The target is a DUF3768 domain-containing protein from the Rhizobium/Agrobacterium group.

Target sequence: MIDEERTRRIRDLNDELRINGRSLNGSMVAMGQLGQEDREKIIRVYRAAAAFDEWPEGDDPYREHDFGKFDVDGESFIFKIDYYSLDEMHGSEHPEDQNTTIRVMTLMYAEDY

Starting minibinder sequence: NEKYRRIAESIVEKQEEIPFEELKRRAGGSEEEAKAVLKILKRFPGIIVTPFDGVLTVVRVPQ

Folding the sequences together gives this model.
Amino acid sequence: MIDEERTRRIRDLNDELRINGRSLNGSMVAMGQLGQEDREKIIRVYRAAAAFDEWPEGDDPYREHDFGKFDVDGESFIFKIDYYSLDEMHGSEHPEDQNTTIRVMTLMYAEDY
Amino acid sequence: NEKYRRIAESIVEKQEEIPFEELKRRAGGSEEEAKAVLKILKRFPGIIVTPFDGVLTVVRVPQ
Repeated sequence: MIDEERTRRIRDLNDELRINGRSLNGSMVAMGQLGQEDREKIIRVYRAAAAFDEWPEGDDPYREHDFGKFDVDGESFIFKIDYYSLDEMHGSEHPEDQNTTIRVMTLMYAEDY
Repeated sequence: NEKYRRIAESIVEKQEEIPFEELKRRAGGSEEEAKAVLKILKRFPGIIVTPFDGVLTVVRVPQ
């Protein structure tokens, strides 16, 4: 798989988890101060992450769509996607392979990053 | 394991706030069993898990 095709595959898998809120071997976690908020707040933050489309043109360090920063009601948050092997003890060597990668999206206040 | 699945389903349905030690007790008393339940629980559609200070909160995104 050439590097651009691999990046696009990873991006599509990350977008599936973020936008749809579910994917094979995918999960979502709210961490830090956000984890202490009520359910309505956490859902609003997730929906903002799912709606995020502010990808820079040109040389984008997050071409995999594995990180984004966004505002909700004047507060700043991030989403971040990390890749683990199925044993959860190591990073995945093949994030483009959904069958051998556990994909975790974390939501948190930007100040907790 | 059907036991772990039933526990996970109950937690998700009720969107429980559950101490990790209580999750362990329900699962059979070991950390490994509690992690097995948690693994199943995390795979339900639209689930956001919020761990804090030994307590797990489950949030389900509608739809």

All structures and binding outcomes described here are inferred by computation rather than measured.

## Step 1: Position 17

The binder is altered by mutating Glu17 to Leu, and its predicted grip on the target loosens. Neither side chain makes a lasting target contact from this loop, and the binder's Val61 even gains contact with target Ile43, so the contacts do not explain the loss. The starting design remains the baseline, the best design so far, on which the next mutations are made.

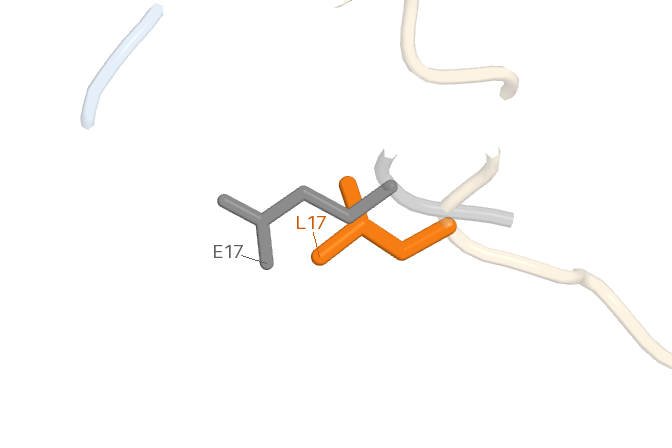
Glu17 to Leu, with the old side chain gray and the new one orange; target residues, blue in close-ups, are too distant to appear here. Dashes in these pictures mark polar contacts in a single prediction; only those that persist from model to model count as bonds in the text.

## Step 2: Positions 15, 38 and 46

The predicted effect of Gln15 to Asn, Leu38 to Tyr and Gly46 to Pro is to weaken binding greatly. In the baseline, the binder's loop residues Gln15 and Gly46 form backbone hydrogen bonds to target Arg39 and Gly21, respectively, while Leu38, in its third helix, has no regular partner. The variant cannot be placed reliably on the target. Proline, which restricts the backbone and lacks an amide hydrogen, is a plausible cause, but is not tested alone. The baseline stands.

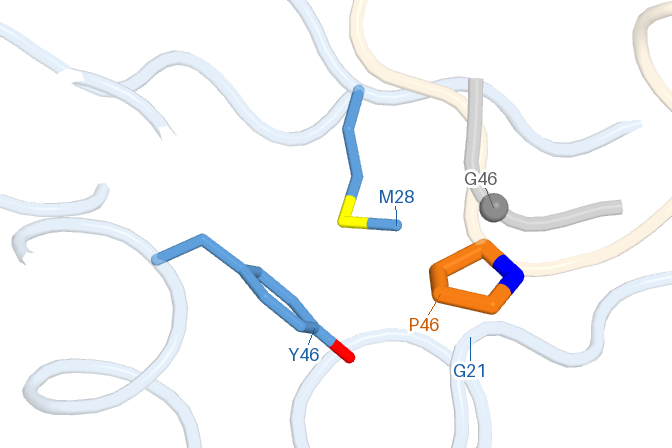
Gly46 to Pro, with target Gly21, Met28 and Tyr46.

## Step 3: Position 50

Taken alone, Thr50 to His is expected to make the design bind far less tightly than the baseline. Thr50, on the binder's first strand, rests against target Ala30 and Gly35. With histidine, no dependable bound arrangement emerges, which suggests that a ring is too bulky so close to the target's backbone. Threonine stays.

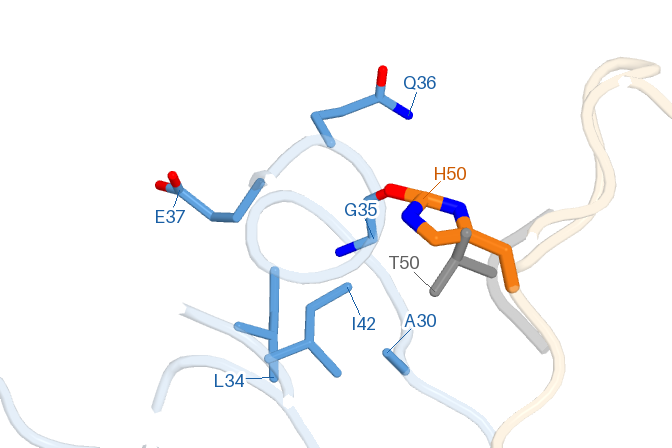
Thr50 to His, with target residues including Ala30, Gly35 and Ile42.

## Step 4: Position 46

Mutating Gly46 to Trp loosens the binder's modelled grip sharply. Glycine lets this loop hydrogen-bond to target Gly21, backbone to backbone, whereas the variant has no convincing placement. The large indole may crowd the target, or the loop may need a conformation that only glycine adopts easily. The mutation is discarded.

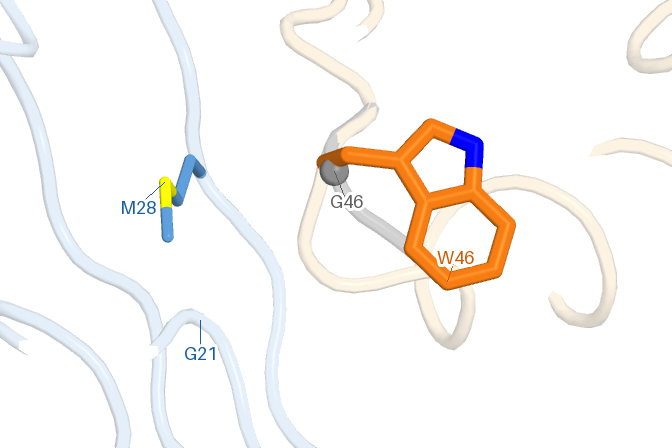
Gly46 to Trp, with target Gly21 and Met28.

## Step 5: Positions 43, 45 and 52

What Arg43 to Leu, Pro45 to His and Phe52 to Ile do to predicted binding is weaken it greatly. The binder shifts on the target. Its residue 43, in the third helix, goes from grazing target Asn25, Gly26 and Ile102 to lying against Leu24. Its loop residue 45 gives up close packing with target Arg22, and its strand residue 52 moves from target Gln36 to Arg39.

New contacts form, including a salt bridge from binder Glu17 to target Arg39, but the backbone hydrogen bonds of binder Gln15 and Gly46 disappear. The exchange appears to be a poor one, although no single mutation can be blamed. None is kept.

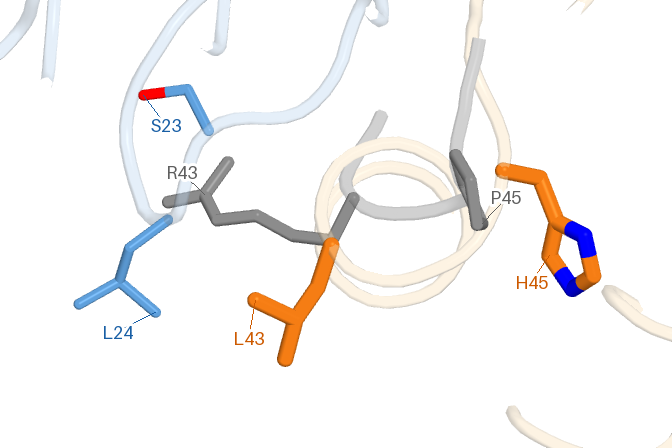
Arg43 to Leu and Pro45 to His, with the old binder overlaid on the new pose beside target Ser23 and Leu24.

## Step 6: Positions 15, 43 and 50

The variant combining Gln15 to Asn, Arg43 to Gly and Thr50 to Val is predicted to bind far less tightly than the baseline. It yields no trustworthy complex, so its contacts cannot be compared. Glycine may destabilize the binder's third helix, and valine, though shaped like threonine, offers no hydroxyl to the backbone around target Ala30 and Gly35. These possibilities cannot be separated, and the baseline is unchanged.

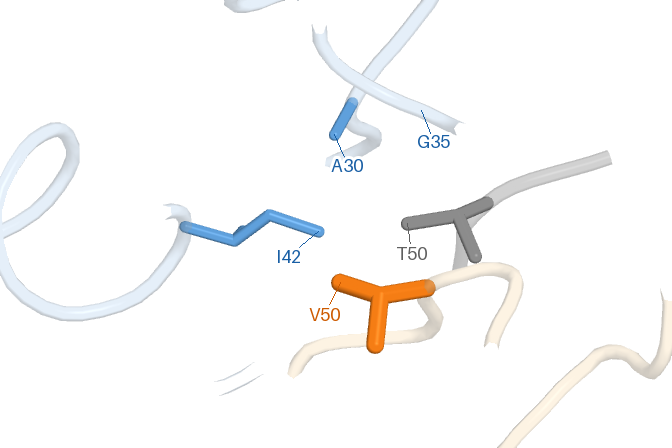
Thr50 to Val, with target Ala30, Gly35 and Ile42.

## Step 7: Position 43

The binder is altered by mutating Arg43 to Thr, and its computed hold slackens. Arginine only brushes target Asn25, Gly26 and Ile102, and threonine keeps no consistent contact at all. The long, charged side chain may contribute even at this distance, or a beta-branched replacement may suit the helix poorly. Arginine is retained.

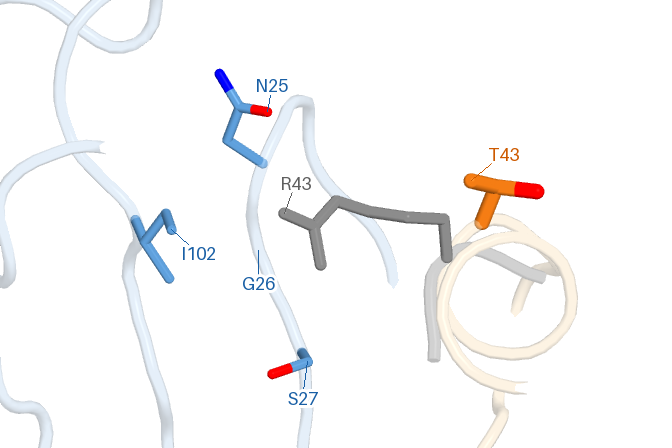
Arg43 to Thr, with target Asn25, Gly26, Ser27 and Ile102.

## Step 8: Positions 11, 52 and 59

The predicted effect of Ile11 to Val, Phe52 to Lys and Val59 to Ile is to strengthen binding. Binder residue 11, in the first helix, stays out of the interface, and residue 52 still lies against target Gln36. On the binder's second strand, Ile59 brings an extra carbon to the same target partners, Arg39, Ile42 and Ile43.

Elsewhere, binder Glu16 gains packing and a salt bridge with target Arg39, and binder Pro51 gains a backbone hydrogen bond to target Gln36. These gains may outweigh the loss of the binder's Gln15 hydrogen bond and of some packing against target Val29 and Ala30. The credit belongs to the set, and all three mutations enter the baseline.

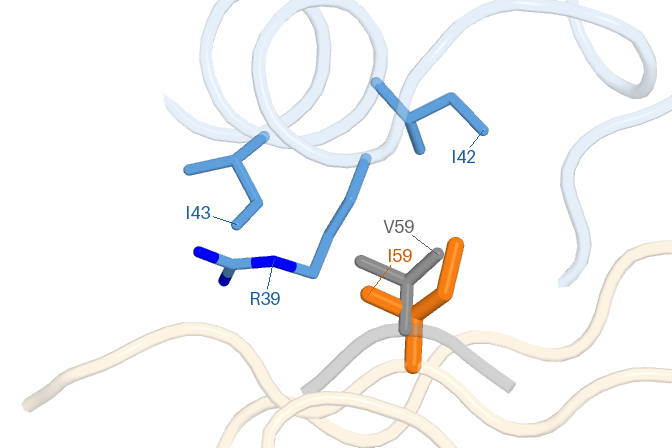
Val59 to Ile, with target Arg39, Ile42 and Ile43.

## Step 9: Position 15

Taken alone, Gln15 to Asn is expected to give tighter binding than the new baseline. Gln15 now has no stable target contact, whereas Asn15 restores the backbone hydrogen bond to target Arg39. Binder Glu16 loses its contacts with that arginine, and binder Pro62 settles against target Ile43. The shorter side chain may let the loop sit more favorably. Asn15 is carried forward, showing that a mutation present in losing combinations (steps 2 and 6) can still help in another setting.

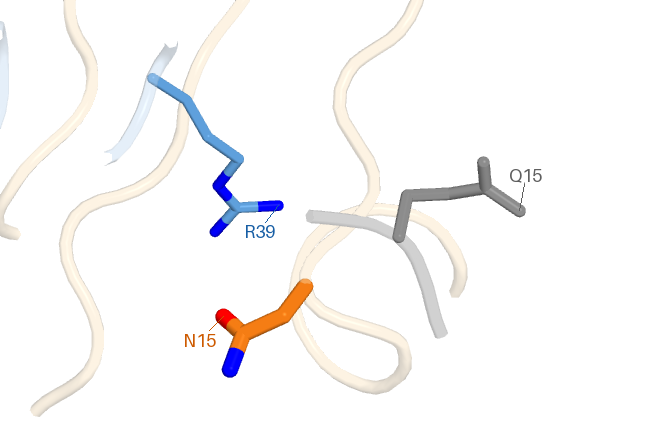
Gln15 to Asn, with target Arg39.

## Step 10: Position 53

Mutating Asp53 to Asn leaves the binder's predicted grip about as it was. Either loop residue makes a backbone hydrogen bond to target Gln36, which probably explains why the side chain's charge matters little. Binder Ile59 loses contact with target Ile42 at no evident cost. The baseline keeps aspartate.

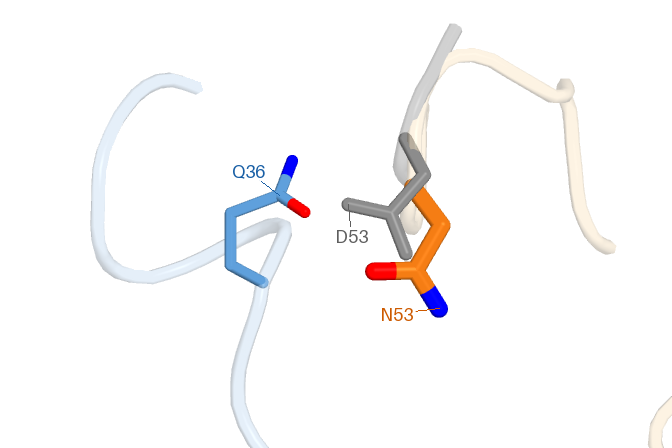
Asp53 to Asn, with target Gln36.

## Step 11: Position 46

What Gly46 to Asn does to modelled binding is weaken it severely. The backbone hydrogen bond with target Gly21 survives, and the lost packing between binder Pro62 and target Ile43 hardly explains so large a drop. Together with the tryptophan result, this suggests that the loop depends on glycine's small size or backbone freedom. Glycine stays.

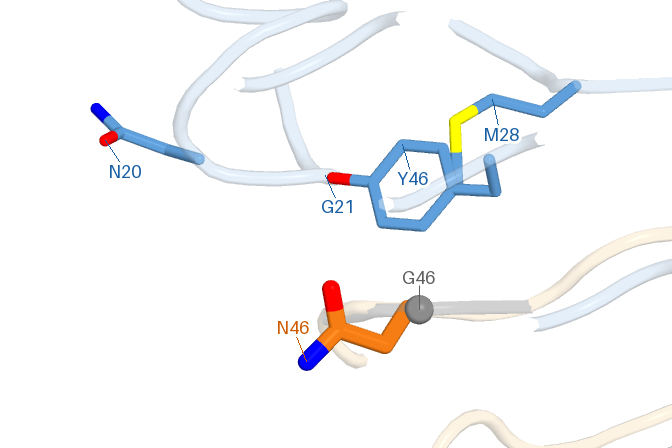
Gly46 to Asn, with target Asn20, Gly21, Met28 and Tyr46.

## Step 12: Position 60

On its own, Arg60 to Pro is predicted to make the design bind more tightly than the baseline. This second-strand position keeps its backbone hydrogen bond to target Arg39, while packing is lost between binder Thr50 and target Gly35 and between binder Ile59 and target Ile42. The contacts thus do not account for the gain. Proline may hold the backbone in a suitable shape, or removing a positive charge near target Arg39 may ease repulsion. Pro60 joins the baseline.

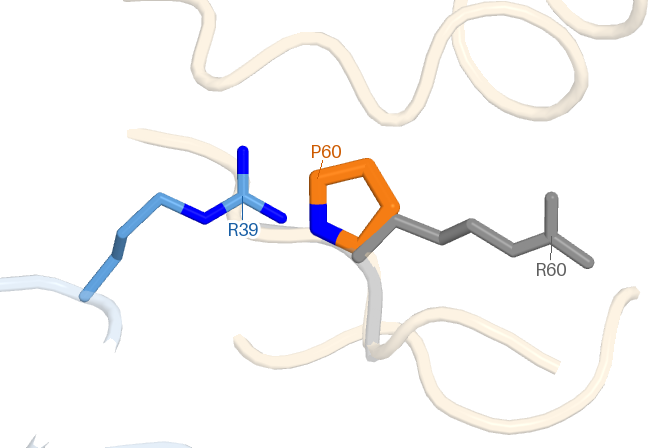
Arg60 to Pro, with target Arg39.

## Step 13: Position 62

The binder is altered by mutating Pro62 to Leu, which loosens its predicted hold. Pro62, in the terminal loop, makes a backbone hydrogen bond to target Arg47, whereas leucine merely skims target Asn20 and Tyr46. Binder Ile59 also parts from target Ile43. A new hydrogen bond from binder Asn15 to target Arg39 and packing of binder Ile48 against target Ala30 apparently fail to compensate. Proline is retained.

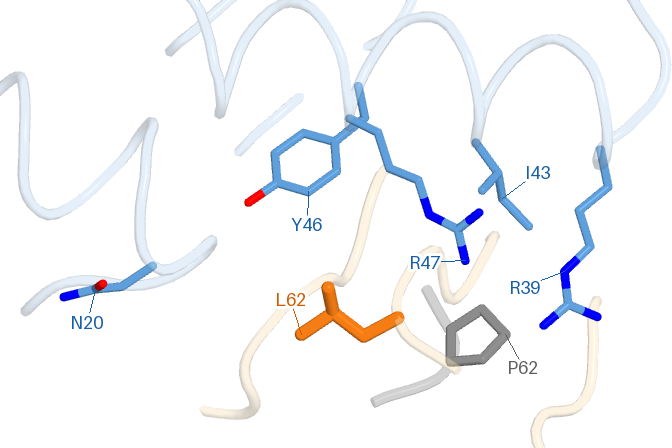
Pro62 to Leu, with target Asn20, Arg39, Ile43, Tyr46 and Arg47.

## Step 14: Position 42

The computed effect of Lys42 to Leu is to leave binding roughly as it is. Lys42, in the binder's third helix, leans on target Ser27, and leucine makes only glancing contact with target Gly26 and Ser27. Neither the charge nor the closer packing seems essential. With nothing gained, lysine stays.

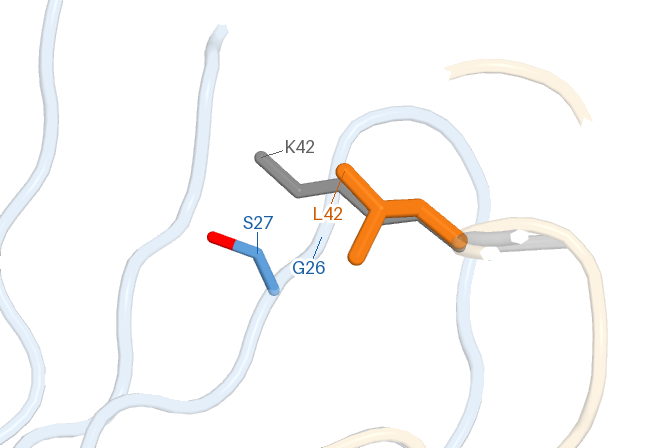
Lys42 to Leu, with target Gly26 and Ser27.

## Step 15: Positions 42, 43 and 48

The variant carrying Lys42 to Ala, Arg43 to Pro and Ile48 to Val is expected to bind far less tightly than the baseline. It finds no reliable position on the target. In the baseline, binder Lys42 meets target Ser27, and binder Arg43 now forms a backbone hydrogen bond to target Arg22. Ile48, on the binder's first strand, nestles among target Met28, Val29, Ile42 and Tyr46. Proline could distort the helix and valine could underfill that hydrophobic patch, but neither effect is isolated. The set is dropped.

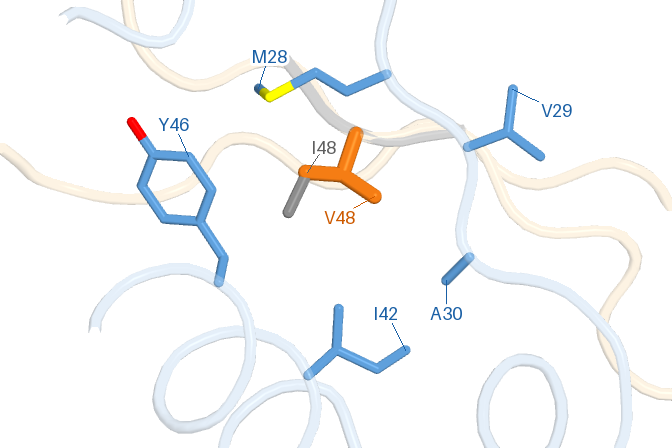
Ile48 to Val, with target Met28, Val29, Ala30, Ile42 and Tyr46.

## Step 16: Positions 44, 48 and 49

The binder receives Phe44 to Leu, Ile48 to Val and Val49 to Lys, and its modelled grip becomes much looser. Again, no credible complex results. Beforehand, the binder's loop residue Phe44 lightly touches target Gly21 and Arg22, and its Val49 pairs backbone to backbone with target Met28 and Ala30. Lysine favors strands less than valine and may disturb that pairing. Ile48 to Val recurs from step 15, which raises suspicion without proving responsibility. The baseline stands.

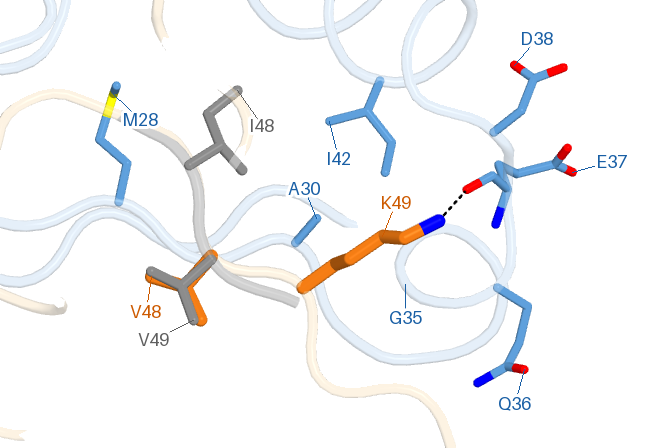
Ile48 to Val and Val49 to Lys, with target residues including Met28, Ala30 and Ile42.

## Step 17: Position 42

What Lys42 to Asn does to predicted binding is weaken it. Packing against target Ser27 gives way to faint contact with target Arg22, Gly26 and Ser27. Leucine loses the same packing without penalty, so a likelier explanation lies within the binder: lysine and leucine both suit a helix better than asparagine does. Lysine remains.

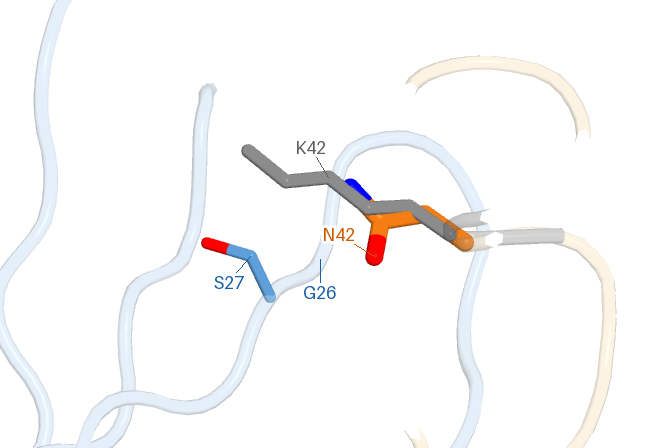
Lys42 to Asn, with target Gly26 and Ser27.

## Step 18: Position 17

Taken alone, Glu17 to Asp is predicted to give much weaker binding than the baseline. Glu17 by now lies against target Arg39, and aspartate keeps that contact and adds a salt bridge. However, binder Thr50 loses its packing with target Ala30, as does binder Ile59 with target Ile43. The shorter side chain may reach the arginine at the expense of the fit elsewhere, so a new salt bridge need not mean a better design. Glutamate stays.

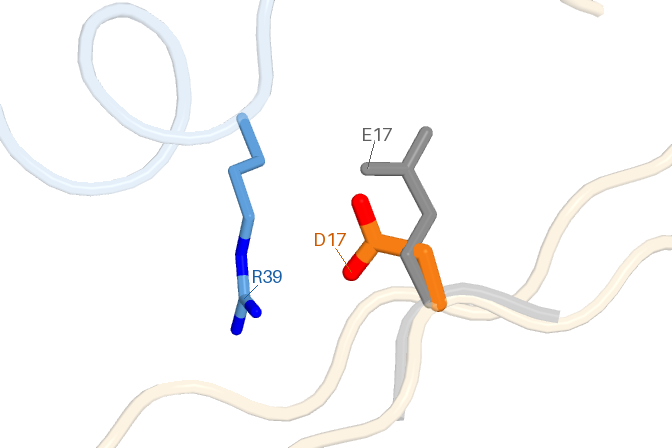
Glu17 to Asp, with target Arg39.

## Step 19: Position 59

The binder is altered by returning Ile59 to Val, and its predicted grip stays about the same. Valine still meets target Arg39 but no longer reaches Ile43, while binder Thr50 moves its packing from target Ala30 to Gly35. The extra carbon seems to matter little here, a caution against crediting it for step 8. The baseline keeps isoleucine.

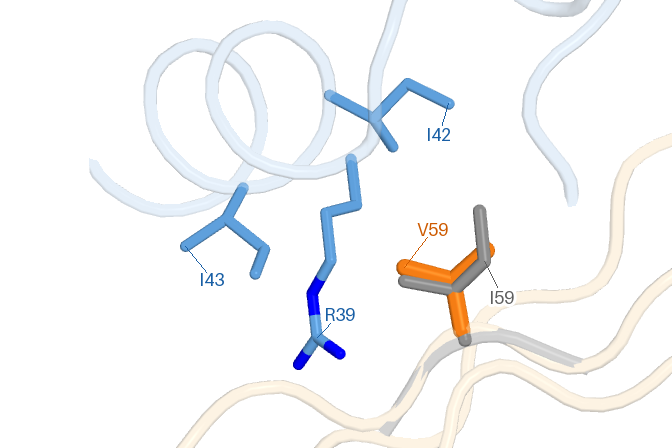
Ile59 to Val, with target Arg39, Ile42 and Ile43.

## The resulting design

The best design is the baseline set in step 12, carrying Ile11 to Val, Gln15 to Asn, Phe52 to Lys, Val59 to Ile and Arg60 to Pro. It is predicted to bind far better than the starting design, and its interface is modelled with confidence.

Final sequence: NEKYRRIAESVVEKNEEIPFEELKRRAGGSEEEAKAVLKILKRFPGIIVTPKDGVLTVIPVPQ

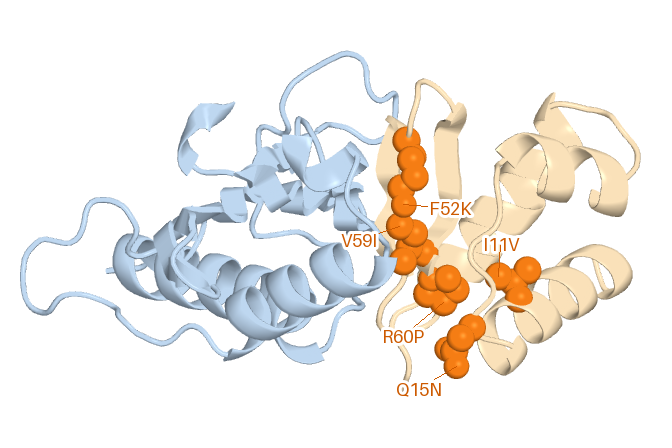
The final complex, with the target pale blue, the binder pale orange and the side chains that differ from the start as orange spheres.

## What the target wants

The predictions favor a binder whose first strand pairs with the target's, through backbone hydrogen bonds from binder Val49 to target Met28 and Ala30. On one side, the binder's hydrophobic Ile48 covers target Met28, Val29, Ile42 and Tyr46. On the other, its small, polar Thr50 hydrogen-bonds to the backbone of target Ala30 and Gly35. Binder residues 51 to 53 extend the contact to target Met31, Gln36 and Glu37. Ahead of the strand, glycine is strongly favored at binder position 46, against target Gly21, while binder Arg43 and Pro45 engage target Arg22.

Around target Arg39, the predictions prefer a binder with asparagine at 15, glutamate at 17 and proline at 60. The binder's Val61 covers target Ile43 and Tyr46, and its Pro62 bonds to target Arg47. There is some latitude in the binder: isoleucine or valine at 59, aspartate or asparagine at 53, and lysine or leucine at 42.

The predictions argue against adding a side chain at binder position 46, a bulky ring at 50, aspartate or leucine at 17, leucine at 62, and poor helix formers at 42 and 43. Shrinking Ile48 or replacing Val49 also looks risky, although that evidence comes only from combined mutations.